# A nanobody on the helical face of a ribosomal subunit interface protein

The surface in question is mostly helix. Two helical stretches supply a mix of hydrophobic and charged side chains, with a short loop and the end of a strand alongside. They belong to a ribosomal subunit interface protein from Candidatus Doudnabacteria, possibly just one domain of it, and the binder covering them is a 112-residue nanobody.

Target sequence: MNITIKTTNFKLTNAIREYVENKLKSLYRHSGKLQIARIELEFLETKHTGEKYRAEATVDAPHAVYRAESTMTDLYASIDTLIPKIVTQIEKNKEKSVSKNRKAQRELKAQQ

Starting nanobody: EVQLVESGGGLVQAGGSLRLSCVASGIQKHKLVNAWYRQPPGNERDWVATIAGMTARDADSVKGRFTVSRDNAKNTLYLQMNSLEPEDTATYYCWDLMIHIWGQGTLVTVSS

Predicted starting complex, target first:
Amino acid sequence: MNITIKTTNFKLTNAIREYVENKLKSLYRHSGKLQIARIELEFLETKHTGEKYRAEATVDAPHAVYRAESTMTDLYASIDTLIPKIVTQIEKNKEKSVSKNRKAQRELKAQQ
Amino acid sequence: EVQLVESGGGLVQAGGSLRLSCVASGIQKHKLVNAWYRQPPGNERDWVATIAGMTARDADSVKGRFTVSRDNAKNTLYLQMNSLEPEDTATYYCWDLMIHIWGQGTLVTVSS
């Protein structure tokens, strides 16, 4: 999986890059077909909300795109919370494929 | 196979305290990066707290009231919940950030 990381309003350090890459590579436990992951990390500061970090991931597979977003006061918490959101989407997509295969097999049996 | 089992939930009055436990069972050779999430009735699962190595982080909604800790010898994650409010009513889940599994959940009900 090719991983690209864009940061806005703060510097992308090697420590942050390695953290993101490790968390995204762990998604292979759920699908070996993941191709490209695009990560956006943004430091936000407003008078009303204070200091926050936005994390967004877009993960491409051959027939699906998984997208998640999180904004928290801690950068690593923002990154971490993307993972279960993406895992849920991958697992829902796998359930759809299994359901379609079972339906097709039932229809084939019914024609016998 | 690794399983996470939460316990310690129950009914408690506002202002009270509870301590949740999450036991990881099975063969696990890595230090777990563990998190607590909660799902209020009729809502999505929200992040509560994470412990990674020596660093604990918590959501703003529970800041100063909840403490996450870990006993590596027992493969147990704890959540000490103090000054409970009715808004803390939820099913609480532990989550393993490395192997991407959920526990079964333990219900916490905070009455006013």

Every structure here is computed, and every verdict on binding comes from assessing those predicted interfaces, not from measurement. Numbering runs sequentially along each chain, with no antibody scheme.

At the start, the nanobody's CDR3 loop lies against target S26, L27, R29, H30, D80, I83, P84 and V87. Framework residues Y37 and W102 also meet target P84, while W47 covers target M72, A77 and T81. From CDR2, R57 reaches target D74 and Y76.

Each step mutates the template, meaning the best nanobody so far, and is judged against it.

## Step 1: I99F

I99, in CDR3, rests against target R29 and hydrogen bonds to it through its backbone. Swapping in phenylalanine makes for a worse predicted binder.

The variant has no reliable placement on the target, so there are no new contacts to read. A rigid ring may fit this spot less well than compact isoleucine.

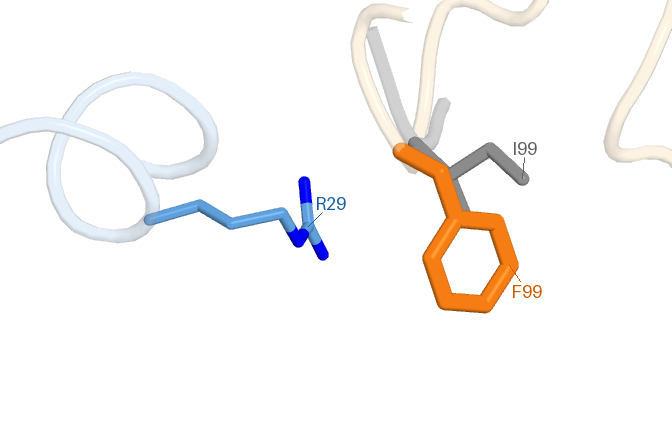
I99F beside target R29, with the old side chain in gray, the new one in orange and target residues in blue. Each close-up shows one of several predicted models, with close polar atoms joined by dashes; the discussion ignores those that don't recur across predictions.

## Step 2: I99Y

Next, the same isoleucine beside target R29 becomes tyrosine, a ring with a hydroxyl. The predicted call is reduced binding.

Again the pose is uncertain. Rings can stack against arginine, but both aromatics fall short here, which suggests that their bulk is the difficulty. I99 stays.

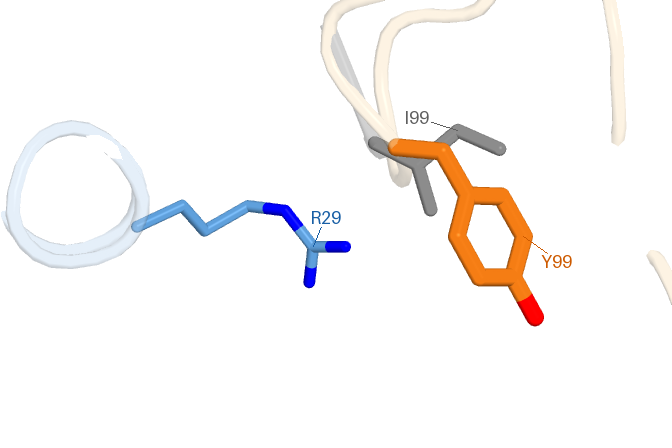
I99Y laid onto the template's pose, with target R29.

## Step 3: L97F

L97, also in CDR3, leans on target D80. With phenylalanine in its place, the modelled interface is likely worse than the template's.

No dependable pose emerges. The larger side chain may crowd the helix, though that is only a guess. The starting design remains the template.

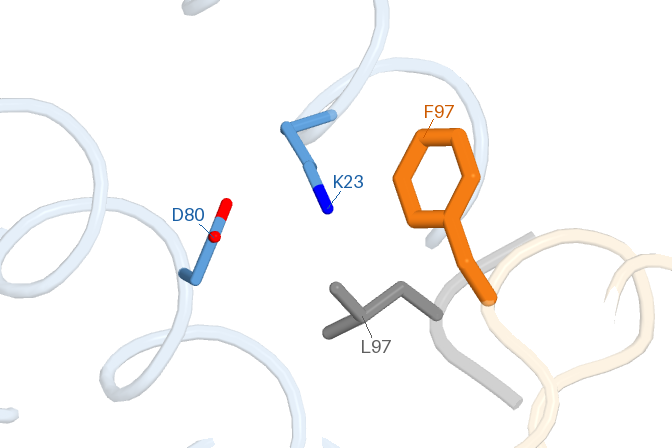
L97F with target K23 and D80.

## Step 4: V33H and A52N

Neither V33 in CDR1 nor A52 in CDR2 keeps steady contact with the target. Following their change to histidine and asparagine, predicted binding is enhanced.

H33 now hydrogen bonds to target K23, and N52 just grazes target Y19. An uncharged histidine can accept a hydrogen bond from lysine, which valine's side chain cannot. That is a plausible source of the gain, but the mutations arrive together and neither can claim the credit. Both join the template.

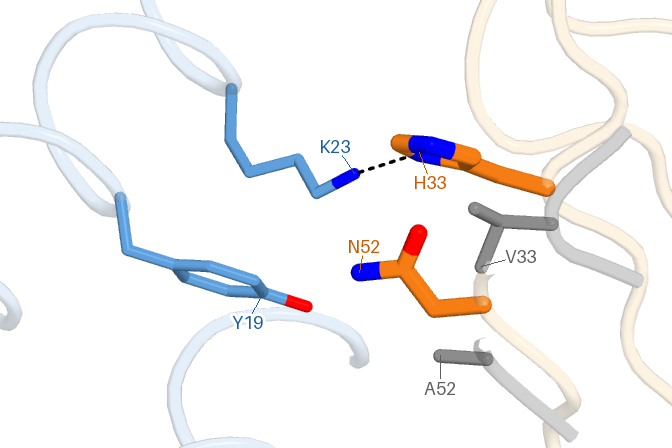
V33H and A52N with target Y19 and K23.

## Step 5: L97I and M98L

L97 sits against target D80, while its neighbor M98 only brushes target N22, K23, S26 and R29. Changing them to isoleucine and leucine makes for a far worse binder in the prediction.

The pose is too uncertain to interpret. Both swaps keep the loop hydrophobic but move or add a branch, so shape may matter here. This pair alone cannot tell us which mutation is responsible.

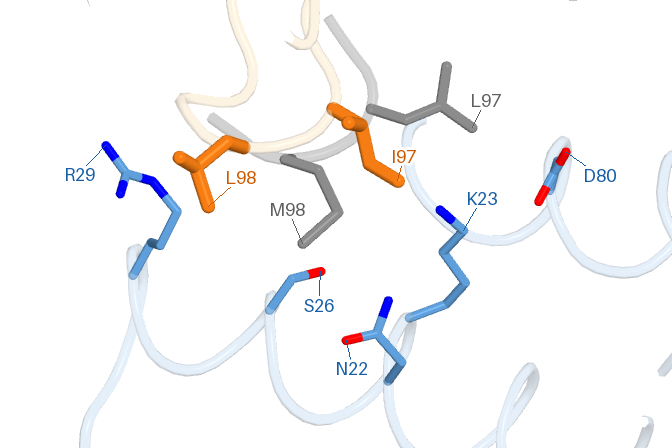
L97I and M98L laid onto the template's pose, with target N22, K23, S26, R29 and D80.

## Step 6: H100N

H100 in CDR3 hydrogen bonds to target S26 and H30, and nestles against both of them as well as target L27, I83 and V87. For asparagine here, the computed verdict is sharply reduced binding.

The variant finds no convincing position on the target. Asparagine can still form hydrogen bonds, but it is smaller and probably covers the three hydrophobic residues poorly.

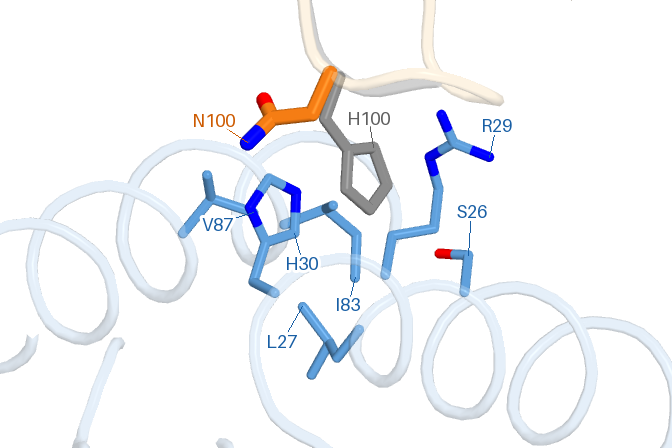
H100N laid onto the template's pose, with target S26, L27, R29, H30, I83 and V87.

## Step 7: H100L

Now the same histidine, with its hydrogen bonds to target S26 and H30 and its hydrophobic neighbors, becomes leucine. The predicted interface is likely better than the template's.

L100 touches the same five target residues without either hydrogen bond. Elsewhere, a hydrogen bond from nanobody D60 to target T73 also drops out. Taken with the asparagine result, this suggests that nonpolar contact with target L27, I83 and V87 is worth more here than polar bonding. H100L is carried forward.

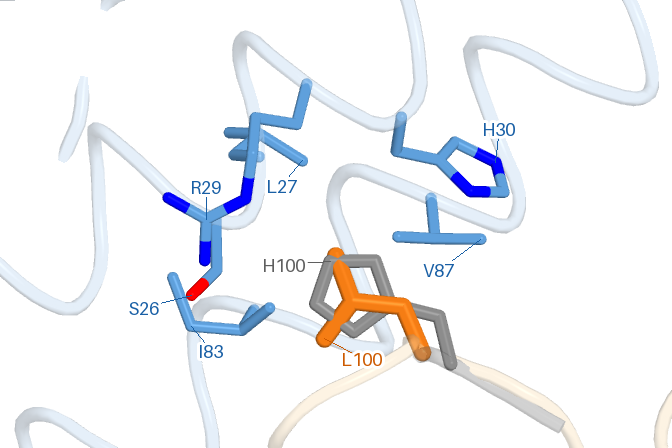
H100L with target S26, L27, R29, H30, I83 and V87.

## Step 8: M98D

In the current template, M98 makes only glancing contact with target S26 and R29. After its mutation to aspartate, predicted binding is essentially unaltered.

D98 forms a salt bridge with target K23, and nanobody H33 settles against target Y19. Charged groups give up favorable contact with water when they pair, which may be why the new bridge brings no net gain. The template keeps M98.

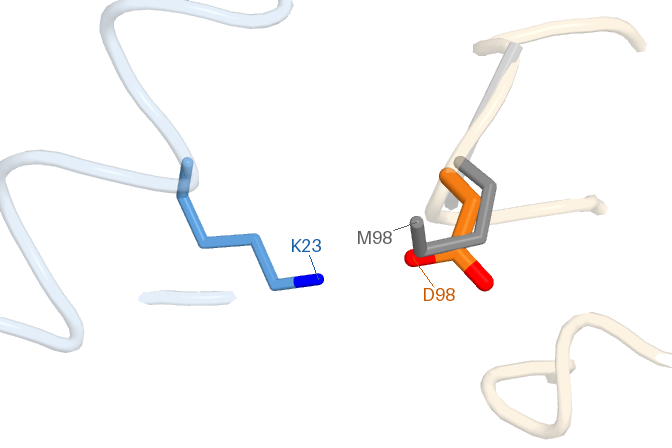
M98D with target K23.

## Step 9: R57T

R57 in CDR2 forms a salt bridge with D74, in the target's loop. Threonine at this position makes for a much worse predicted binder.

No trustworthy pose remains. Threonine is short and neutral, so the likely cause is the loss of arginine's charge, its reach or both.

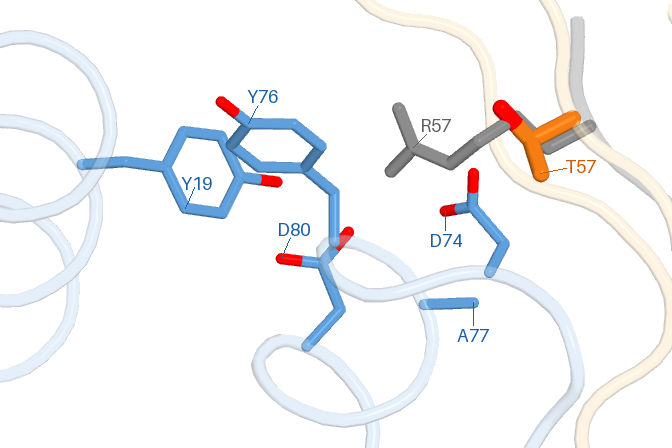
R57T with target Y19, D74, Y76, A77 and D80.

## Step 10: R57I

This time the arginine paired with target D74 becomes isoleucine. The prediction calls it a steep drop in binding.

The nanobody's placement is again unresolved. A hydrophobic side chain offers nothing to an aspartate's charge, and apparently finds no packing to make up for that.

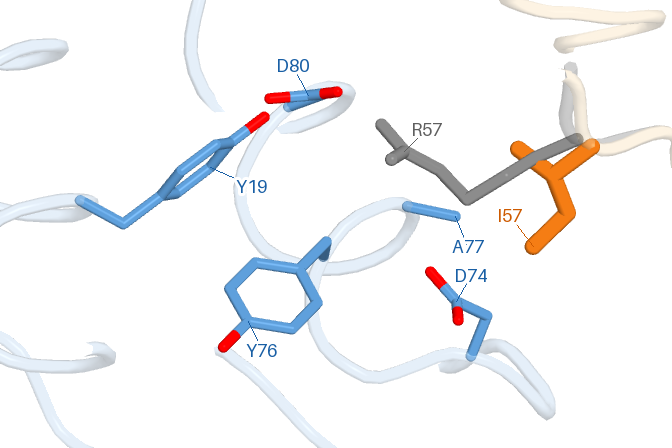
R57I laid onto the template's pose, with target Y19, D74, Y76, A77 and D80.

## Step 11: T50A and L97F

Two residues near target D80 change together: T50 in CDR2, which skims it, and L97, which rests on it. With alanine and phenylalanine, the computed interface is likely worse than the template's.

A50 still skims target D80, while F97 spreads across target K23, D80 and I83. Touching more of the target evidently need not mean fitting it better. L97F alone also lost ground in step 3, making it the likelier culprit, although T50A has no separate test.

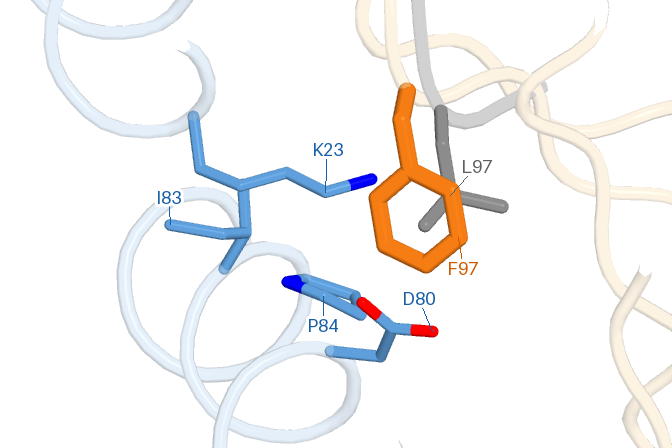
L97F with target K23, D80, I83 and P84.

## Step 12: R57F

Phenylalanine now replaces R57, the salt bridge partner of target D74. Following the swap, modelled binding is greatly reduced.

There is no credible pose to inspect. The ring has bulk and a flat face but no charge, so size alone seems unable to stand in for arginine.

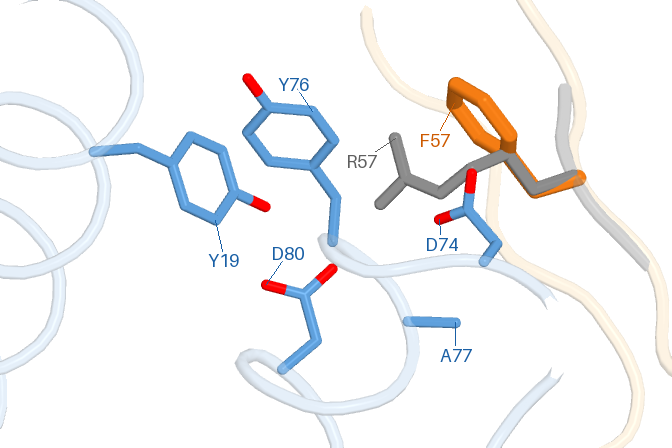
R57F laid onto the template's pose, with target Y19, D74, Y76, A77 and D80.

## Step 13: L97I

L97, against target D80, becomes its isomer isoleucine, this time with no accompanying mutation. That makes for a far worse predicted binder.

I97 touches target K23 and I83 instead, and its backbone hydrogen bonds to target S26. Nanobody N52 gains a hydrogen bond to target Y19, but H33 loses its bond to target K23, and L100 loses touch with target I83. Isoleucine branches closer to the backbone, which may shift the loop and disturb the surrounding contacts. This mutation could be enough to explain step 5.

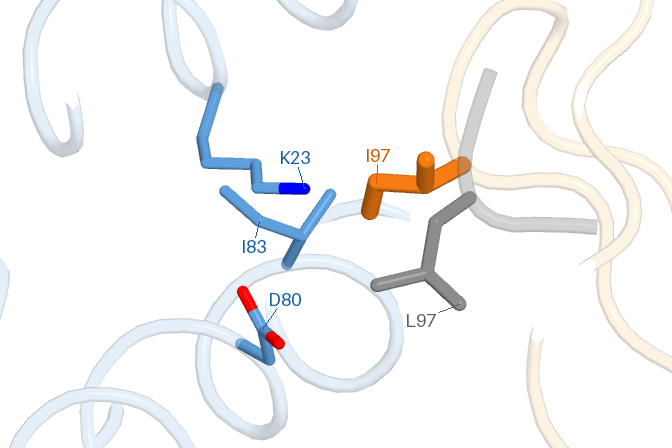
L97I with target K23, D80 and I83.

## Step 14: R57Q

Glutamine, fairly long and polar, takes the place of the arginine that bridges to target D74. The predicted call is heavily reduced binding.

Once more the pose is unsettled. Glutamine can donate hydrogen bonds, but like the other three replacements it is neutral and shorter than arginine. A long, positive side chain appears to be what this position needs.

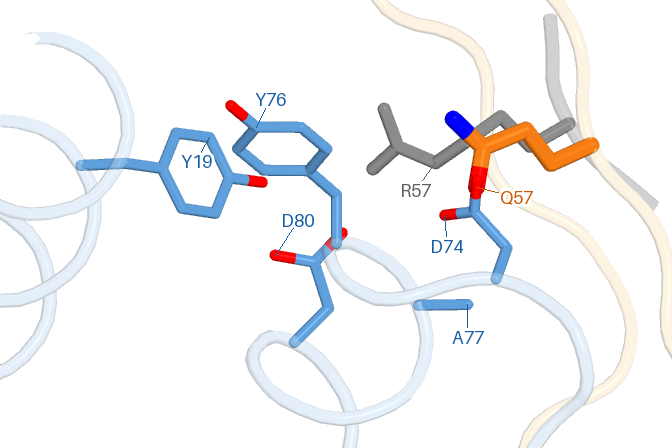
R57Q with target Y19, D74, Y76, A77 and D80.

## Step 15: M54D

M54 in CDR2 has no lasting contact with the target. With aspartate there, the modelled interface is likely better than the template's.

D54 has no lasting contact either, so the contacts do not explain the gain. An effect on the shape of CDR2 is conceivable but unproven. M54D enters the template.

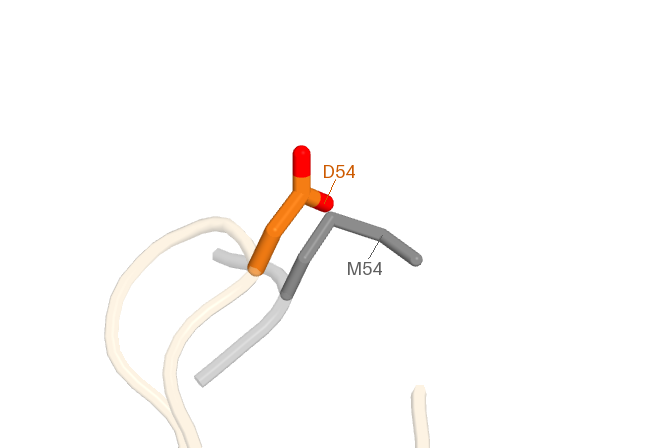
M54D, with no target residue close enough to be drawn.

## Step 16: L32N and R57T

L32 in CDR1 makes no consistent target contact. R57, in the updated template, both pairs with target D74 and lies against target Y76. Following their mutation to asparagine and threonine, predicted binding is much reduced.

N32 stays clear of the target, and T57 touches target D74 with no salt bridge and no contact with target Y76. In CDR3, I99 gains packing and a backbone hydrogen bond with target R29, and L100 gains a backbone bond to target H30. These additions do not compensate. Given step 9, R57T is the probable cause, and the effect of L32N is unknown.

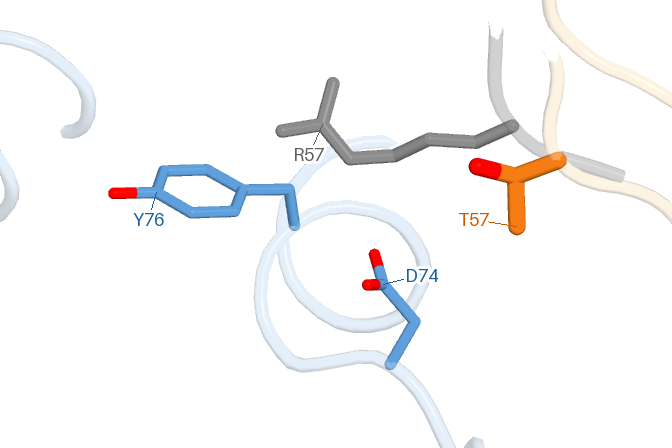
R57T with target D74 and Y76.

## Step 17: K29S and W95Y

The nanobody's K29, in CDR1, has no steady partner on the target, while W95 in CDR3 covers target P84 and V87. Serine and tyrosine at these positions make for a far worse binder by prediction.

S29 finds no partner either, and Y95 keeps target P84 but lets go of V87. Nanobody R57 adds packing with target D74, I99 meets target R29, and the L100 backbone bonds to target H30. The smaller ring is a natural suspect, but this pair cannot separate the two mutations.

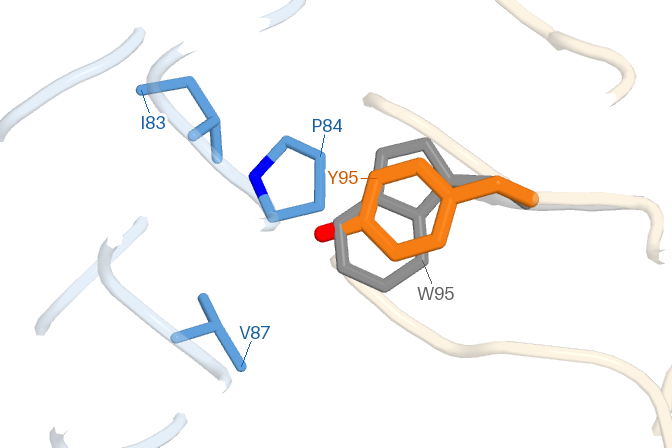
W95Y with target I83, P84 and V87.

## Step 18: H33Y

H33 now lies against target Y19 and hydrogen bonds to target K23. For tyrosine here, the computed call is a large reduction in binding.

Y33 stays against target Y19 but bonds to target D80 instead of K23. The backbones of nanobody L97 and L100 gain hydrogen bonds to target K23 and H30, respectively. Meanwhile, R57 comes away from target Y76, and L100 from target V87. The longer side chain may nudge the whole nanobody, trading useful packing for less valuable polar contacts.

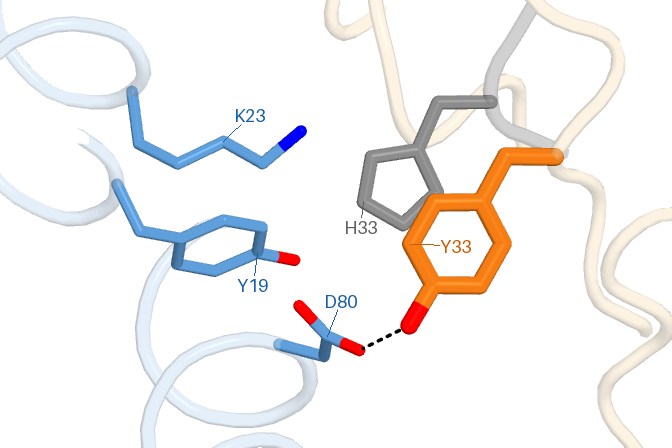
H33Y with target Y19, K23 and D80.

## Step 19: W95Y

Here W95, spanning target P84 and V87, becomes tyrosine on its own. The predicted interface is likely far worse than the template's.

Y95 again reaches only target P84. Nanobody I99 picks up packing and a backbone hydrogen bond with target R29, and the L100 backbone bonds to target H30. W95Y is therefore enough for a loss like that in step 17, probably because one ring cannot cover the hydrophobic surface that tryptophan's two do.

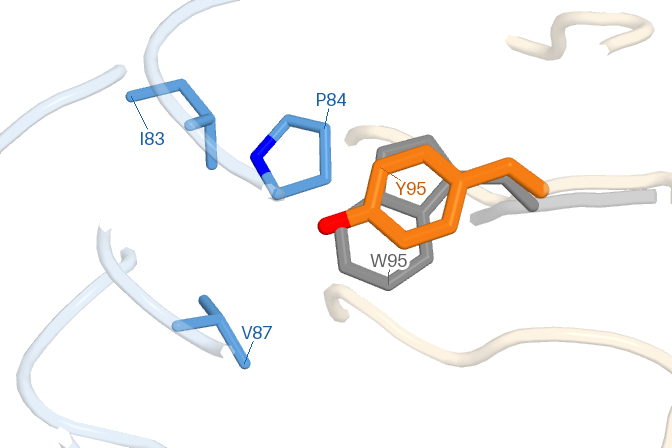
W95Y with target I83, P84 and V87.

## The final design

The best design is the template from step 15, carrying V33H, A52N, M54D and H100L. It is predicted to bind far better than the starting nanobody, although confidence in its modelled interface is only moderate.

Final nanobody: EVQLVESGGGLVQAGGSLRLSCVASGIQKHKLHNAWYRQPPGNERDWVATINGDTARDADSVKGRFTVSRDNAKNTLYLQMNSLEPEDTATYYCWDLMILIWGQGTLVTVSS

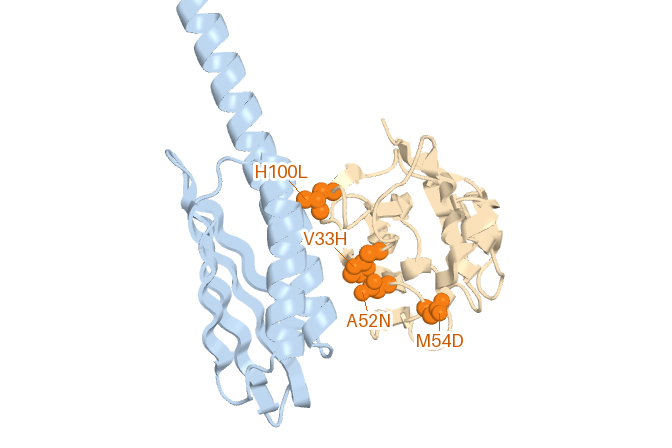
The whole final complex, with the target in pale blue, the nanobody in pale orange and the side chains that differ from the start as orange spheres.

## What this target wants

The predictions favor hydrophobic coverage of target L27, I83, P84 and V87. Leucine at nanobody position 100 does better there than histidine or asparagine, and position 95 prefers tryptophan's broad face to tyrosine. Framework residues Y37 and W102 help enclose target P84, W47 covers target M72, A77 and T81, and D60 hydrogen bonds to target T73 in the final model. None of those four was varied.

At the target's loop, the models favor arginine at nanobody position 57, pairing with D74 and lying against Y76. Beside target Y19 and K23, they prefer histidine at position 33 to tyrosine. N52 arrived alongside that histidine, and D54 helps for reasons the contacts leave open.

Shape appears to matter along CDR3. The predictions favor leucine at 97, against target D80, and isoleucine at 99, while position 98 accepts methionine or aspartate about equally. They argue against aromatic rings at 97 or 99, isoleucine at 97 and neutral replacements at 57. Above all, they discourage giving up hydrophobic packing or the salt bridge to target D74 in exchange for extra hydrogen bonds.